# Mutating a minibinder against a PTS EIIB protein

The target was a PTS EIIB type-4 domain-containing protein from Bacillota.

Target sequence: MPIVSTRIDDRLIHGQVASSWLGFVGAPQIICVSDNAAANPVQGQVLKMAAPGYTVHLFSVDKFIDVFSKNPIKKDTFLLTDSTYSVLRMVESGVPIKEVNFGGMRKRAERTIQYEPYLHFTEEEFAAIDKLFAMGVQVNYQVAAYDSPKDIRKYIAELKGNG

Starting binder: FKGEKRMTREELKELIAEILREIVRKLGVDEEKLEEIIEQVAYYIADMYFDYGDEYVIITERIYRKIRRFAEKLVPILIEAKRRQ

Here is the predicted structure of the unmutated complex.
């Protein structure tokens, strides 16, 4: 399976931990799927320049699905996105994603479902997690590459039960 | 820029924004026309240095020079992006 790793982080490529993720995964290609980033050419250029030495492709969700339907991924690829919705759309369209890890979803006013410190969701974003599990996609929480991945539902349940 | 400085995200964003403005002015472009793009890009660049939970980062002279070189490559791109809007 050439999609070696799939990560949700609403900051996309950031921090020294994110730089370590690129080296840890070891894929020569990064595909970033983000409607927000694809709509903003400036952000797109910043993202490409943040990952020197890697082949970086940036797509909107719809464009990636279209391209994937015509051109299967052949190189080992690190797939990055800023949305649970994007992952759900890709899986529903036949993109072979079996496991996804969360880096973080920042606190925002519209994100009323809050699990400190880094897991904040709208109702729609949170509901997409259950939909992914129902489709056979394992969803983990894993901030740093060297962390052990943890099933995100178990992590959230532990936060509630330890309160 | 001398030594090392501990900077919050906002402080680093403001430093980067000023670097971008200096480069824009040096090219003879009205920085006010680029202000929204400058602020947005400064946020993106600053954010690259912060992991989750970091309240501050240490900015050395070496890091400052890397940021300045990065900004020098970006400013022509920012100017072109504004013209397309």
């Amino acid at each position: 399976m050439p999609i070696v790793s799939t990560r949700i982080d609403d900051r996309l490529i950031h921090g020294q931990v994110a730089s370590s993720w690129l080296g840890f995964v070891g894929a020569p290609q990064i595909i970033c799927v983000s409607d927000n980033a694809a709509a903003n050419p400036v952000q797109g250029q910043v993202l490409k320049m943040a990952a020197p030495g890697y082949t970086v492709h940036l797509f909107s969700v719809d464009k990636f699905i279209d391209v994937f339907s015509k051109n299967p991924i052949k190189k080992d690829t690190f797939l990055l996105t800023d949305s649970t919705y994007s992952v759900l759309r890709m899986v529903e369209s036949g993109v072979p994603i079996k496991e996804v890890n969360f880096g973080g979803m920042r606190k925002r006013a519209e994100r009323t479902i809050q699990y400190e410190p880094y897991l904040h969701f709208t109702e729609e974003e949170f509901a997409a997690i259950d939909k992914l599990f129902a489709m056979g996609v394992q969803v983990n929480y894993q901030v740093a590459a060297y962390d052990s991945p943890k099933d995100i539902r178990k992590y959230i349940a532990e936060l509630k039960g330890n309160g | 820029f001398k030594g090392e400085k501990r900077m919050t995200r906002e402080e680093l964003k403001e430093l980067i924004a000023e670097i971008l403005r200096e480069i824009v002015r040096k090219l003879g472009v009205d920085e006010e026309k680029l202000e929204e793009i400058i602020e947005q890009v400064a946020y993106y660049i600053a954010d690259m240095y912060f992991d989750y939970g970091d309240e501050y980062v240490i900015i050395t002279e070496r890091i400052y020079r890397k940021i300045r070189r990065f900004a020098e490559k970006l400013v022509p791109i920012l100017i072109e992006a504004k013209r397309r809007q």

Nothing here was measured; every structure and every effect on binding was predicted.

## Mutant 1

The binder's isoleucine 37 went to lysine and aspartate 51 to glutamine. Ile37 had rested on target Val42, while Asp51 had hydrogen-bonded to the target backbone at Gln16 and Val17. Predicted engagement remained steady, and the starting design stayed the parent. Lys37 found no lasting partner, but Gln51 lay against target Gln16 and bonded to Ser19, perhaps compensating.

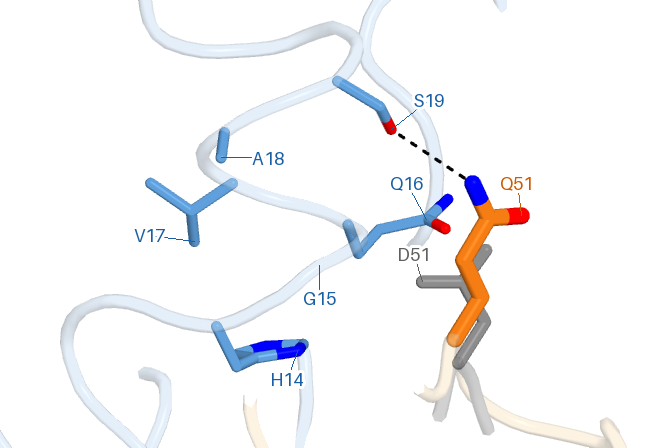
Aspartate 51 to glutamine, with the old side chain gray, the new one orange and target residues His14 to Ser19 blue. Here and below, any dashes link polar atoms that lie close in one sampled model; some don't hold up in repeat predictions, and the text doesn't count them.

## Mutant 2

Phenylalanine 50, whose backbone bonded to target Arg11, went to arginine, and lysine 73, against target Met49, to glutamate. Predicted affinity stayed about the same. Both contacts survived, although Arg50 brought a like charge near Arg11, so neither seemed to require the original side chain.

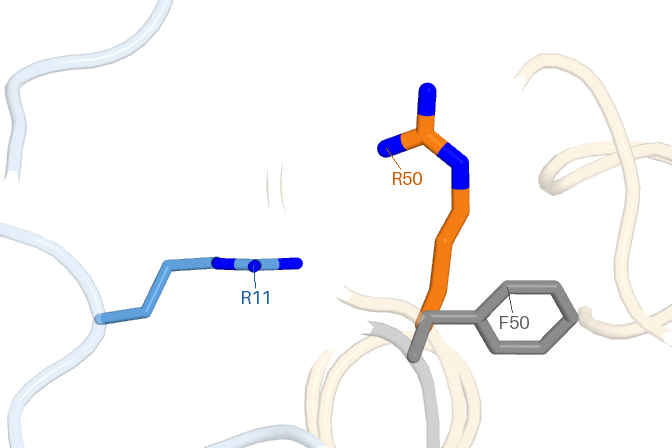
Phenylalanine 50 to arginine, beside target Arg11.

## Mutant 3

Aspartate 51 to asparagine removed the charge facing the target backbone at Gln16 and Val17. The computed effect on binding was neutral. Asn51 touched Gln16 but made neither hydrogen bond, suggesting that those bonds were worth little overall.

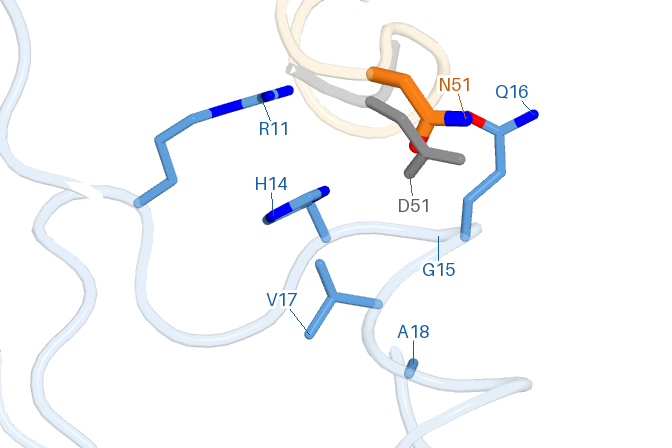
Aspartate 51 to asparagine, near target Gln16 and Val17.

## Mutant 4

Arginine 9, near target Arg11, went to lysine, and tyrosine 44, which leaned on and bonded to target Gln43, to serine. Modelled engagement hardly moved. Lys9 preserved the like-charge pairing. Ser44 and binder Met48 both met target Val46, possibly offsetting the missing ring.

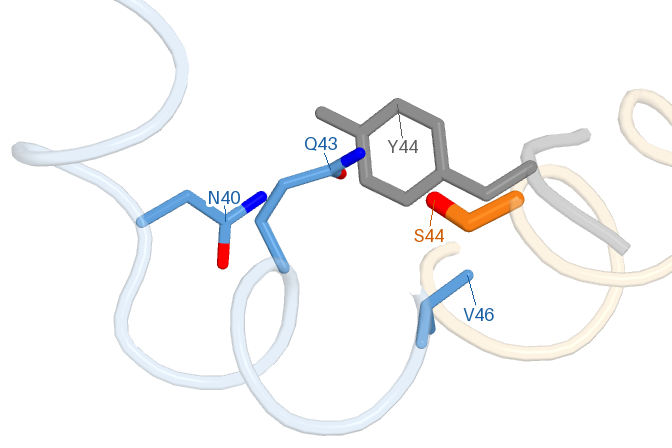
Tyrosine 44 to serine, with target Asn40, Gln43 and Val46.

## Mutant 5

Aspartate 47 went to threonine and phenylalanine 50 to tyrosine. Both had held target Arg11 through their backbones, and Asp47 had added a salt bridge. Predicted affinity went down. The binder could not be placed reliably on the target, leaving no contacts to explain the loss.

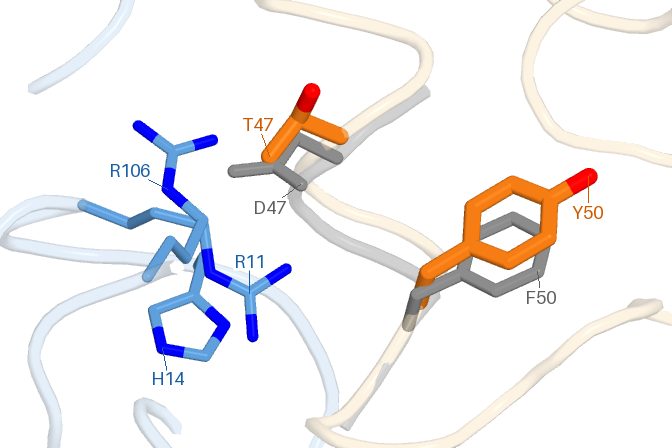
Aspartate 47 to threonine and phenylalanine 50 to tyrosine, with target Arg11, His14 and Arg106.

## Mutant 6

Arginine 9 went to methionine, leucine 78 to arginine and alanine 81 to glycine. Arg9 had been near target Arg11, and Leu78 had covered target Val42, which Ala81 grazed. The predicted effect on binding was neutral. Met9 and Gly81 had no stable partners, Arg78 lay along target Gln45, and binder Tyr44 picked up target Val42 and Val46. Packing seemed merely redistributed.

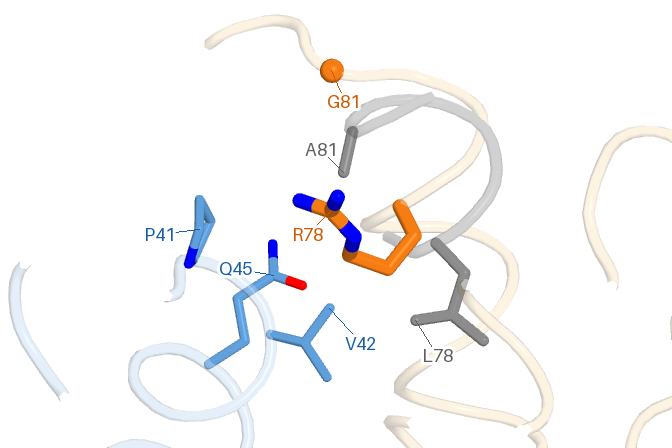
Leucine 78 to arginine and alanine 81 to glycine near target Pro41, Val42 and Gln45, with the old binder superposed on the new pose.

## Mutant 7

Aspartate 51 to serine shortened the side chain that bonded to the target backbone at Gln16 and Val17. Engagement was predicted to hold steady. Ser51 touched and hydrogen-bonded to Gln16, apparently an adequate substitute.

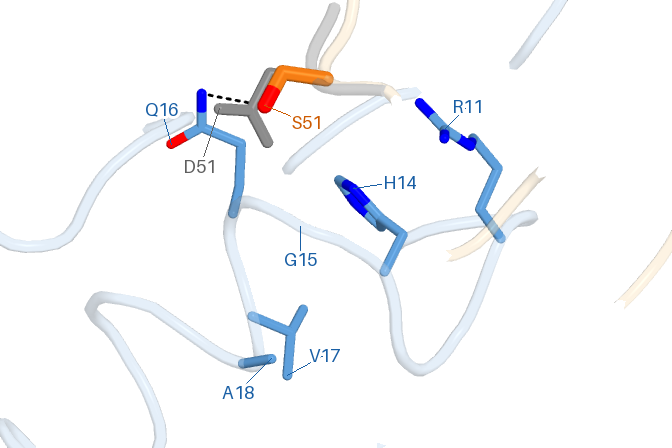
Aspartate 51 to serine, near target Gln16 and Val17.

## Mutant 8

Isoleucine 37, on target Val42, went to tyrosine, and methionine 48, on target Ala50, to leucine. Predicted affinity went up, and this became the parent. Tyr37 stayed on Val42, while Leu48 kept Ala50 and a backbone bond to target Gly15 and also reached Ile13. Binder Tyr44 gained target Val42 and Val46. Branched leucine may have filled the hydrophobic space better, though neither mutation was tested alone.

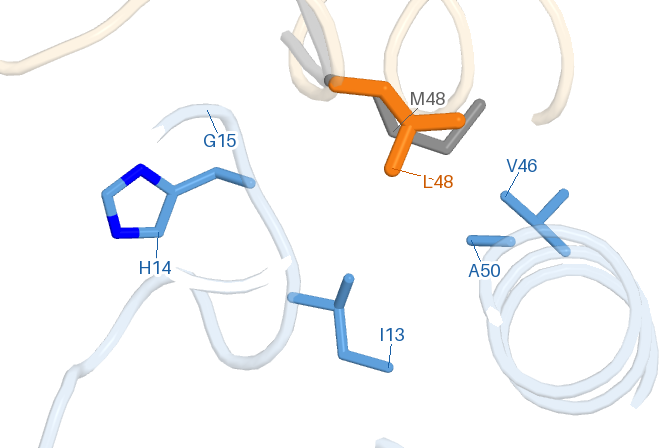
Methionine 48 to leucine, with target Ile13, Gly15 and Ala50.

## Mutant 9

Glutamine 40 went to leucine, leucine 48 to histidine and phenylalanine 70 to tryptophan. Their respective target partners had been Asn40, the Ile13 and Ala50 pair, and Met49. The computed effect on binding was unfavorable. Leu40 could not keep the hydrogen bond to Asn40, and the more polar His48 lost Ile13. Either loss may have outweighed the added reach of Trp70 to Ala50.

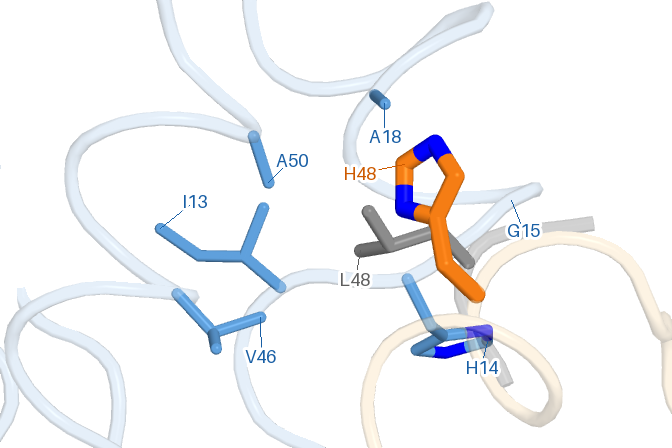
Leucine 48 to histidine, with target Ile13, Gly15 and Ala50.

## Mutant 10

Tyrosine 44 went to leucine and leucine 48 to asparagine. Tyr44 had bonded to target Asn40 and spanned Val42, Gln43 and Val46; Leu48 had touched target Ile13 and Ala50. Predicted engagement faded. Leu44 retained only Gln43, and Asn48 shifted to target Met49. Since serine had been tolerated at 44, a polar amide at 48 was the likelier culprit.

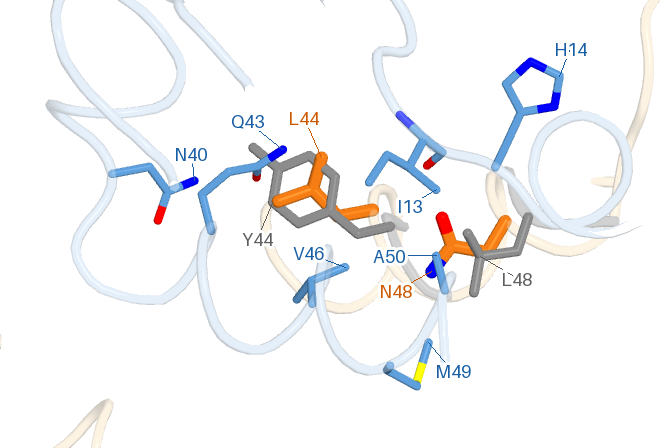
Leucine 48 to asparagine and tyrosine 44 to leucine, with target Ile13, Gln43, Met49 and Ala50.

## Mutant 11

Aspartate 30 went to glutamate, aspartate 51 to glycine and alanine 81 to isoleucine. Only Asp51 had made steady contact, with target Gly15 and Gln16. Predicted affinity rose sharply, and all three mutations passed into the parent.

Glu30 made no lasting contact, Gly51 only brushed the target loop, and Ile81 reached target Pro41. Binder Asp47 gained a backbone bond to target Gly15, and binder Tyr52 met target Val143. Glycine may have let the binder loop settle while isoleucine extended the hydrophobic contact, but their shares could not be separated.

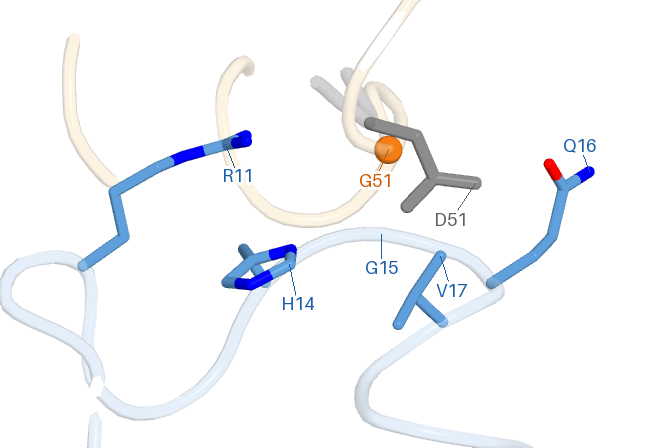
Aspartate 51 to glycine, with target Arg11 and His14 to Val17.

## Mutant 12

Tyrosine 37 went to leucine, phenylalanine 50 to glutamine and glycine 53 to phenylalanine. Tyr37 had covered target Val42, and the backbones at 50 and 53 had bonded to target Arg11 and Tyr118, respectively. The predicted effect on binding was strongly unfavorable. Leu37 scarcely reached Val42, and Phe53 traded its bond for contact with target Pro117 and Tyr118. Binder Asp47 lost its salt bridge and Leu48 lost target Ile13, perhaps because the added bulk displaced the loop.

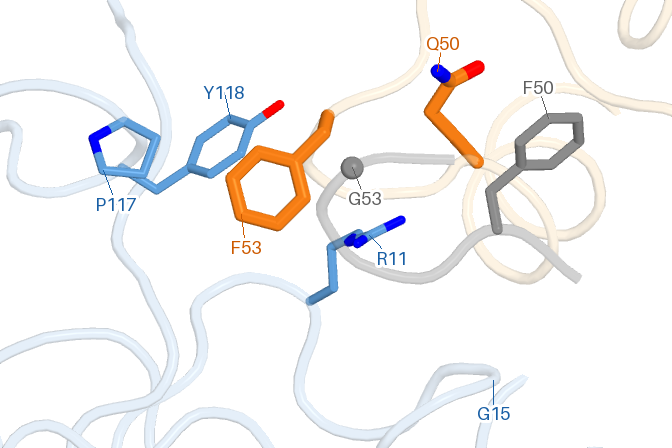
Glycine 53 to phenylalanine and phenylalanine 50 to glutamine, with target Arg11, Gly15, Pro117 and Tyr118.

## Mutant 13

Arginine 9, near target Arg11, went to histidine, and phenylalanine 50, backbone-bonded to that same arginine, to isoleucine. Modelled engagement weakened. His9 had no stable partner and Ile50 kept the bond, so the contacts explained little. A beta-branched residue may have suited this loop poorly.

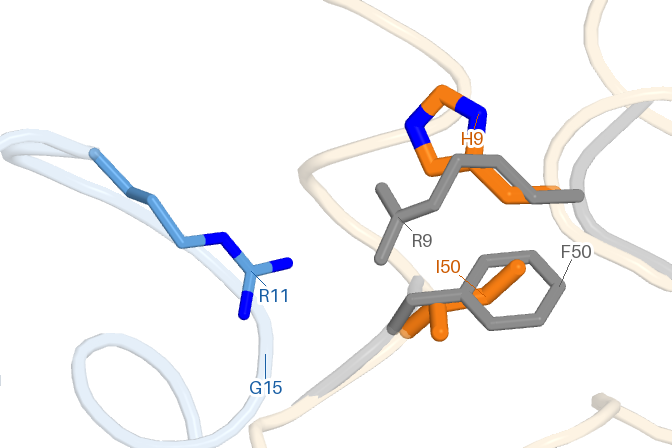
Phenylalanine 50 to isoleucine and arginine 9 to histidine, with target Arg11 and Gly15.

## Mutant 14

Tyrosine 43 went to phenylalanine, tyrosine 44 to glutamate and isoleucine 81 to leucine. Tyr43 had bonded to target Arg106, Tyr44 had covered target Gln43 and Val46, and Ile81 had touched target Pro41. Predicted affinity fell steeply. Phe43 lost its partner, while Glu44 and Leu81 kept theirs. Binder Phe70 left Val46, and binder Asp47 lost its bond to target Gly15. Placing a carboxylate against hydrophobic Val46 was a plausible cause, though not isolated.

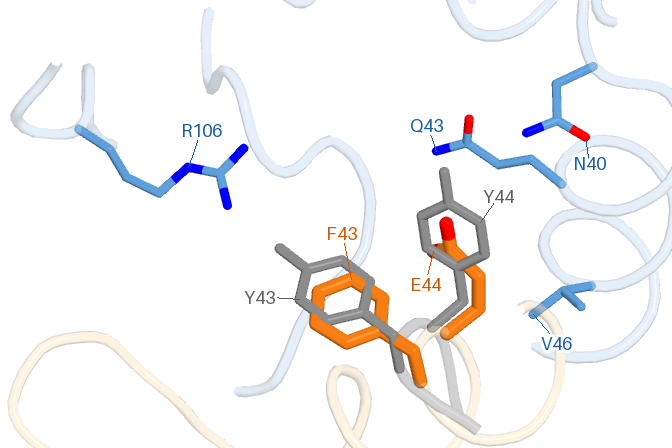
Tyrosine 44 to glutamate and tyrosine 43 to phenylalanine, with target Gln43, Val46 and Arg106.

## Mutant 15

Valine 41 to alanine trimmed a side chain resting on target Val46. The computed effect on binding was favorable, and this became the parent. Ala41 only grazed target Val42, but binder Gln40 now met Val42 and binder Ile45 met Val46. The smaller, helix-favoring residue probably let its neighbors seat more closely.

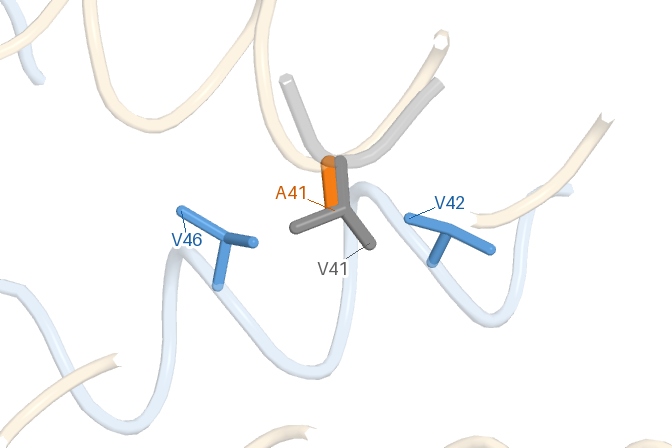
Valine 41 to alanine, with target Val42 and Val46.

## Mutant 16

Aspartate 47, salt-bridged to target Arg11, went to glutamine. Predicted engagement remained steady. Gln47 hydrogen-bonded to Arg11 and kept the backbone bond to target Gly15, suggesting that the charge was dispensable.

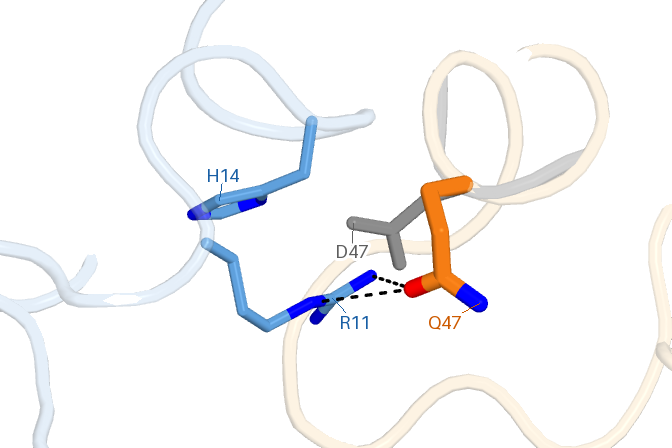
Aspartate 47 to glutamine, with target Arg11 and His14.

## Mutant 17

Tyrosine 43, hydrogen-bonded to target Arg106, went to tryptophan. Predicted affinity stayed about the same. Trp43 made no persistent contact, so that bond probably mattered little and was unlikely to explain mutant 14.

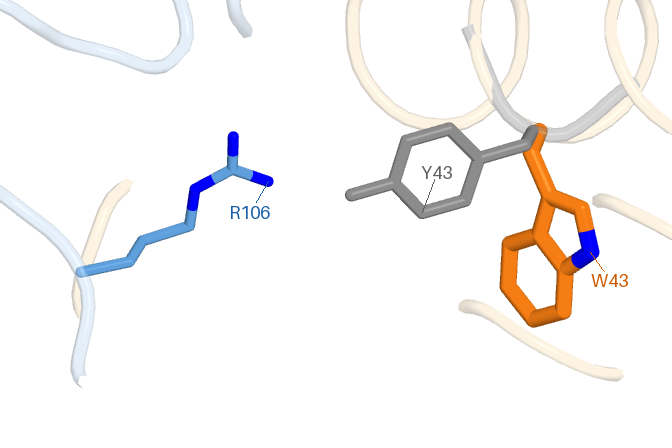
Tyrosine 43 to tryptophan, with target Arg106.

## Mutant 18

Aspartate 47 to serine replaced the charged partner of target Arg11 with a small hydroxyl group. The predicted effect on binding was neutral. Ser47 bonded to Arg11 through both side chain and backbone and retained target Gly15, so uncharged hydrogen bonds again seemed sufficient.

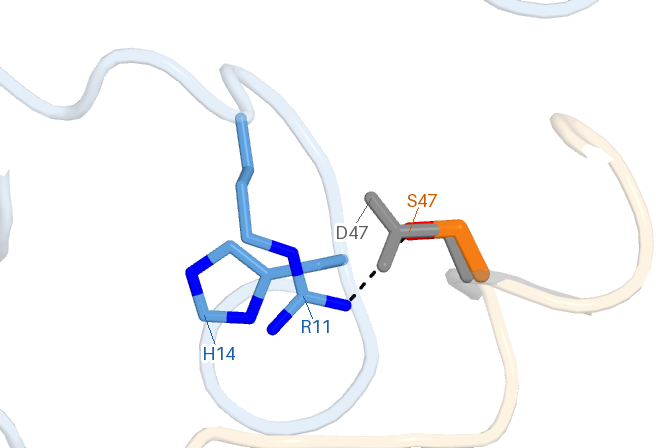
Aspartate 47 to serine, with target Arg11 and His14.

## What the target favored

The best design was mutant 15, predicted to bind far better than the start. It carried Glu30, Tyr37, Ala41, Leu48, Gly51 and Ile81.

Final binder: FKGEKRMTREELKELIAEILREIVRKLGVEEEKLEEYIEQAAYYIADLYFGYGDEYVIITERIYRKIRRFAEKLVPILIEIKRRQ

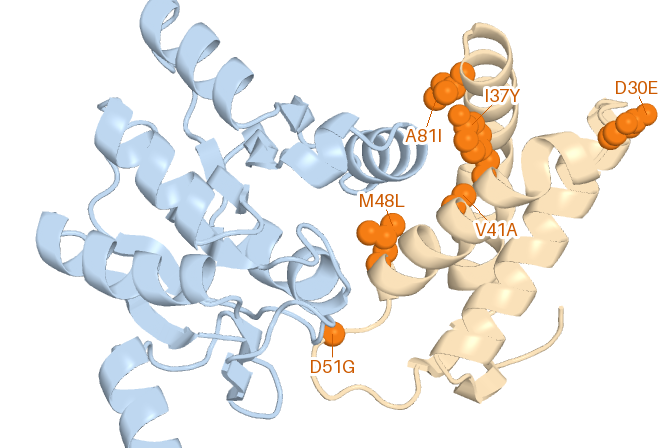
The final complex, with the target pale blue, the binder pale orange and side chains that differ from the start as orange spheres.

The predictions favored hydrophobic cover along the target helix from Pro41 to Ala50, supplied by binder Tyr37, Tyr44, Ile45 and Leu48 on one helix and Phe70, Leu74, Ile77, Leu78 and Ile81 on the next. Leucine at 48 also reached target Ile13, and a small alanine at 41 gave the only gain traced to a single mutation.

Around target Arg11 and Gly15, the models favored backbone hydrogen bonds, with aspartate, glutamine or serine equally acceptable at binder position 47. Glycines at 51 and 53 flanked binder Tyr52, which bonded to target Asp9 and nestled among His14, Tyr118 and Val143, although it was never mutated.

The changes to avoid, each seen only alongside others, were polar residues at 48, glutamate at 44, bulk at 53 and, more tentatively, isoleucine, glutamine or tyrosine at 50.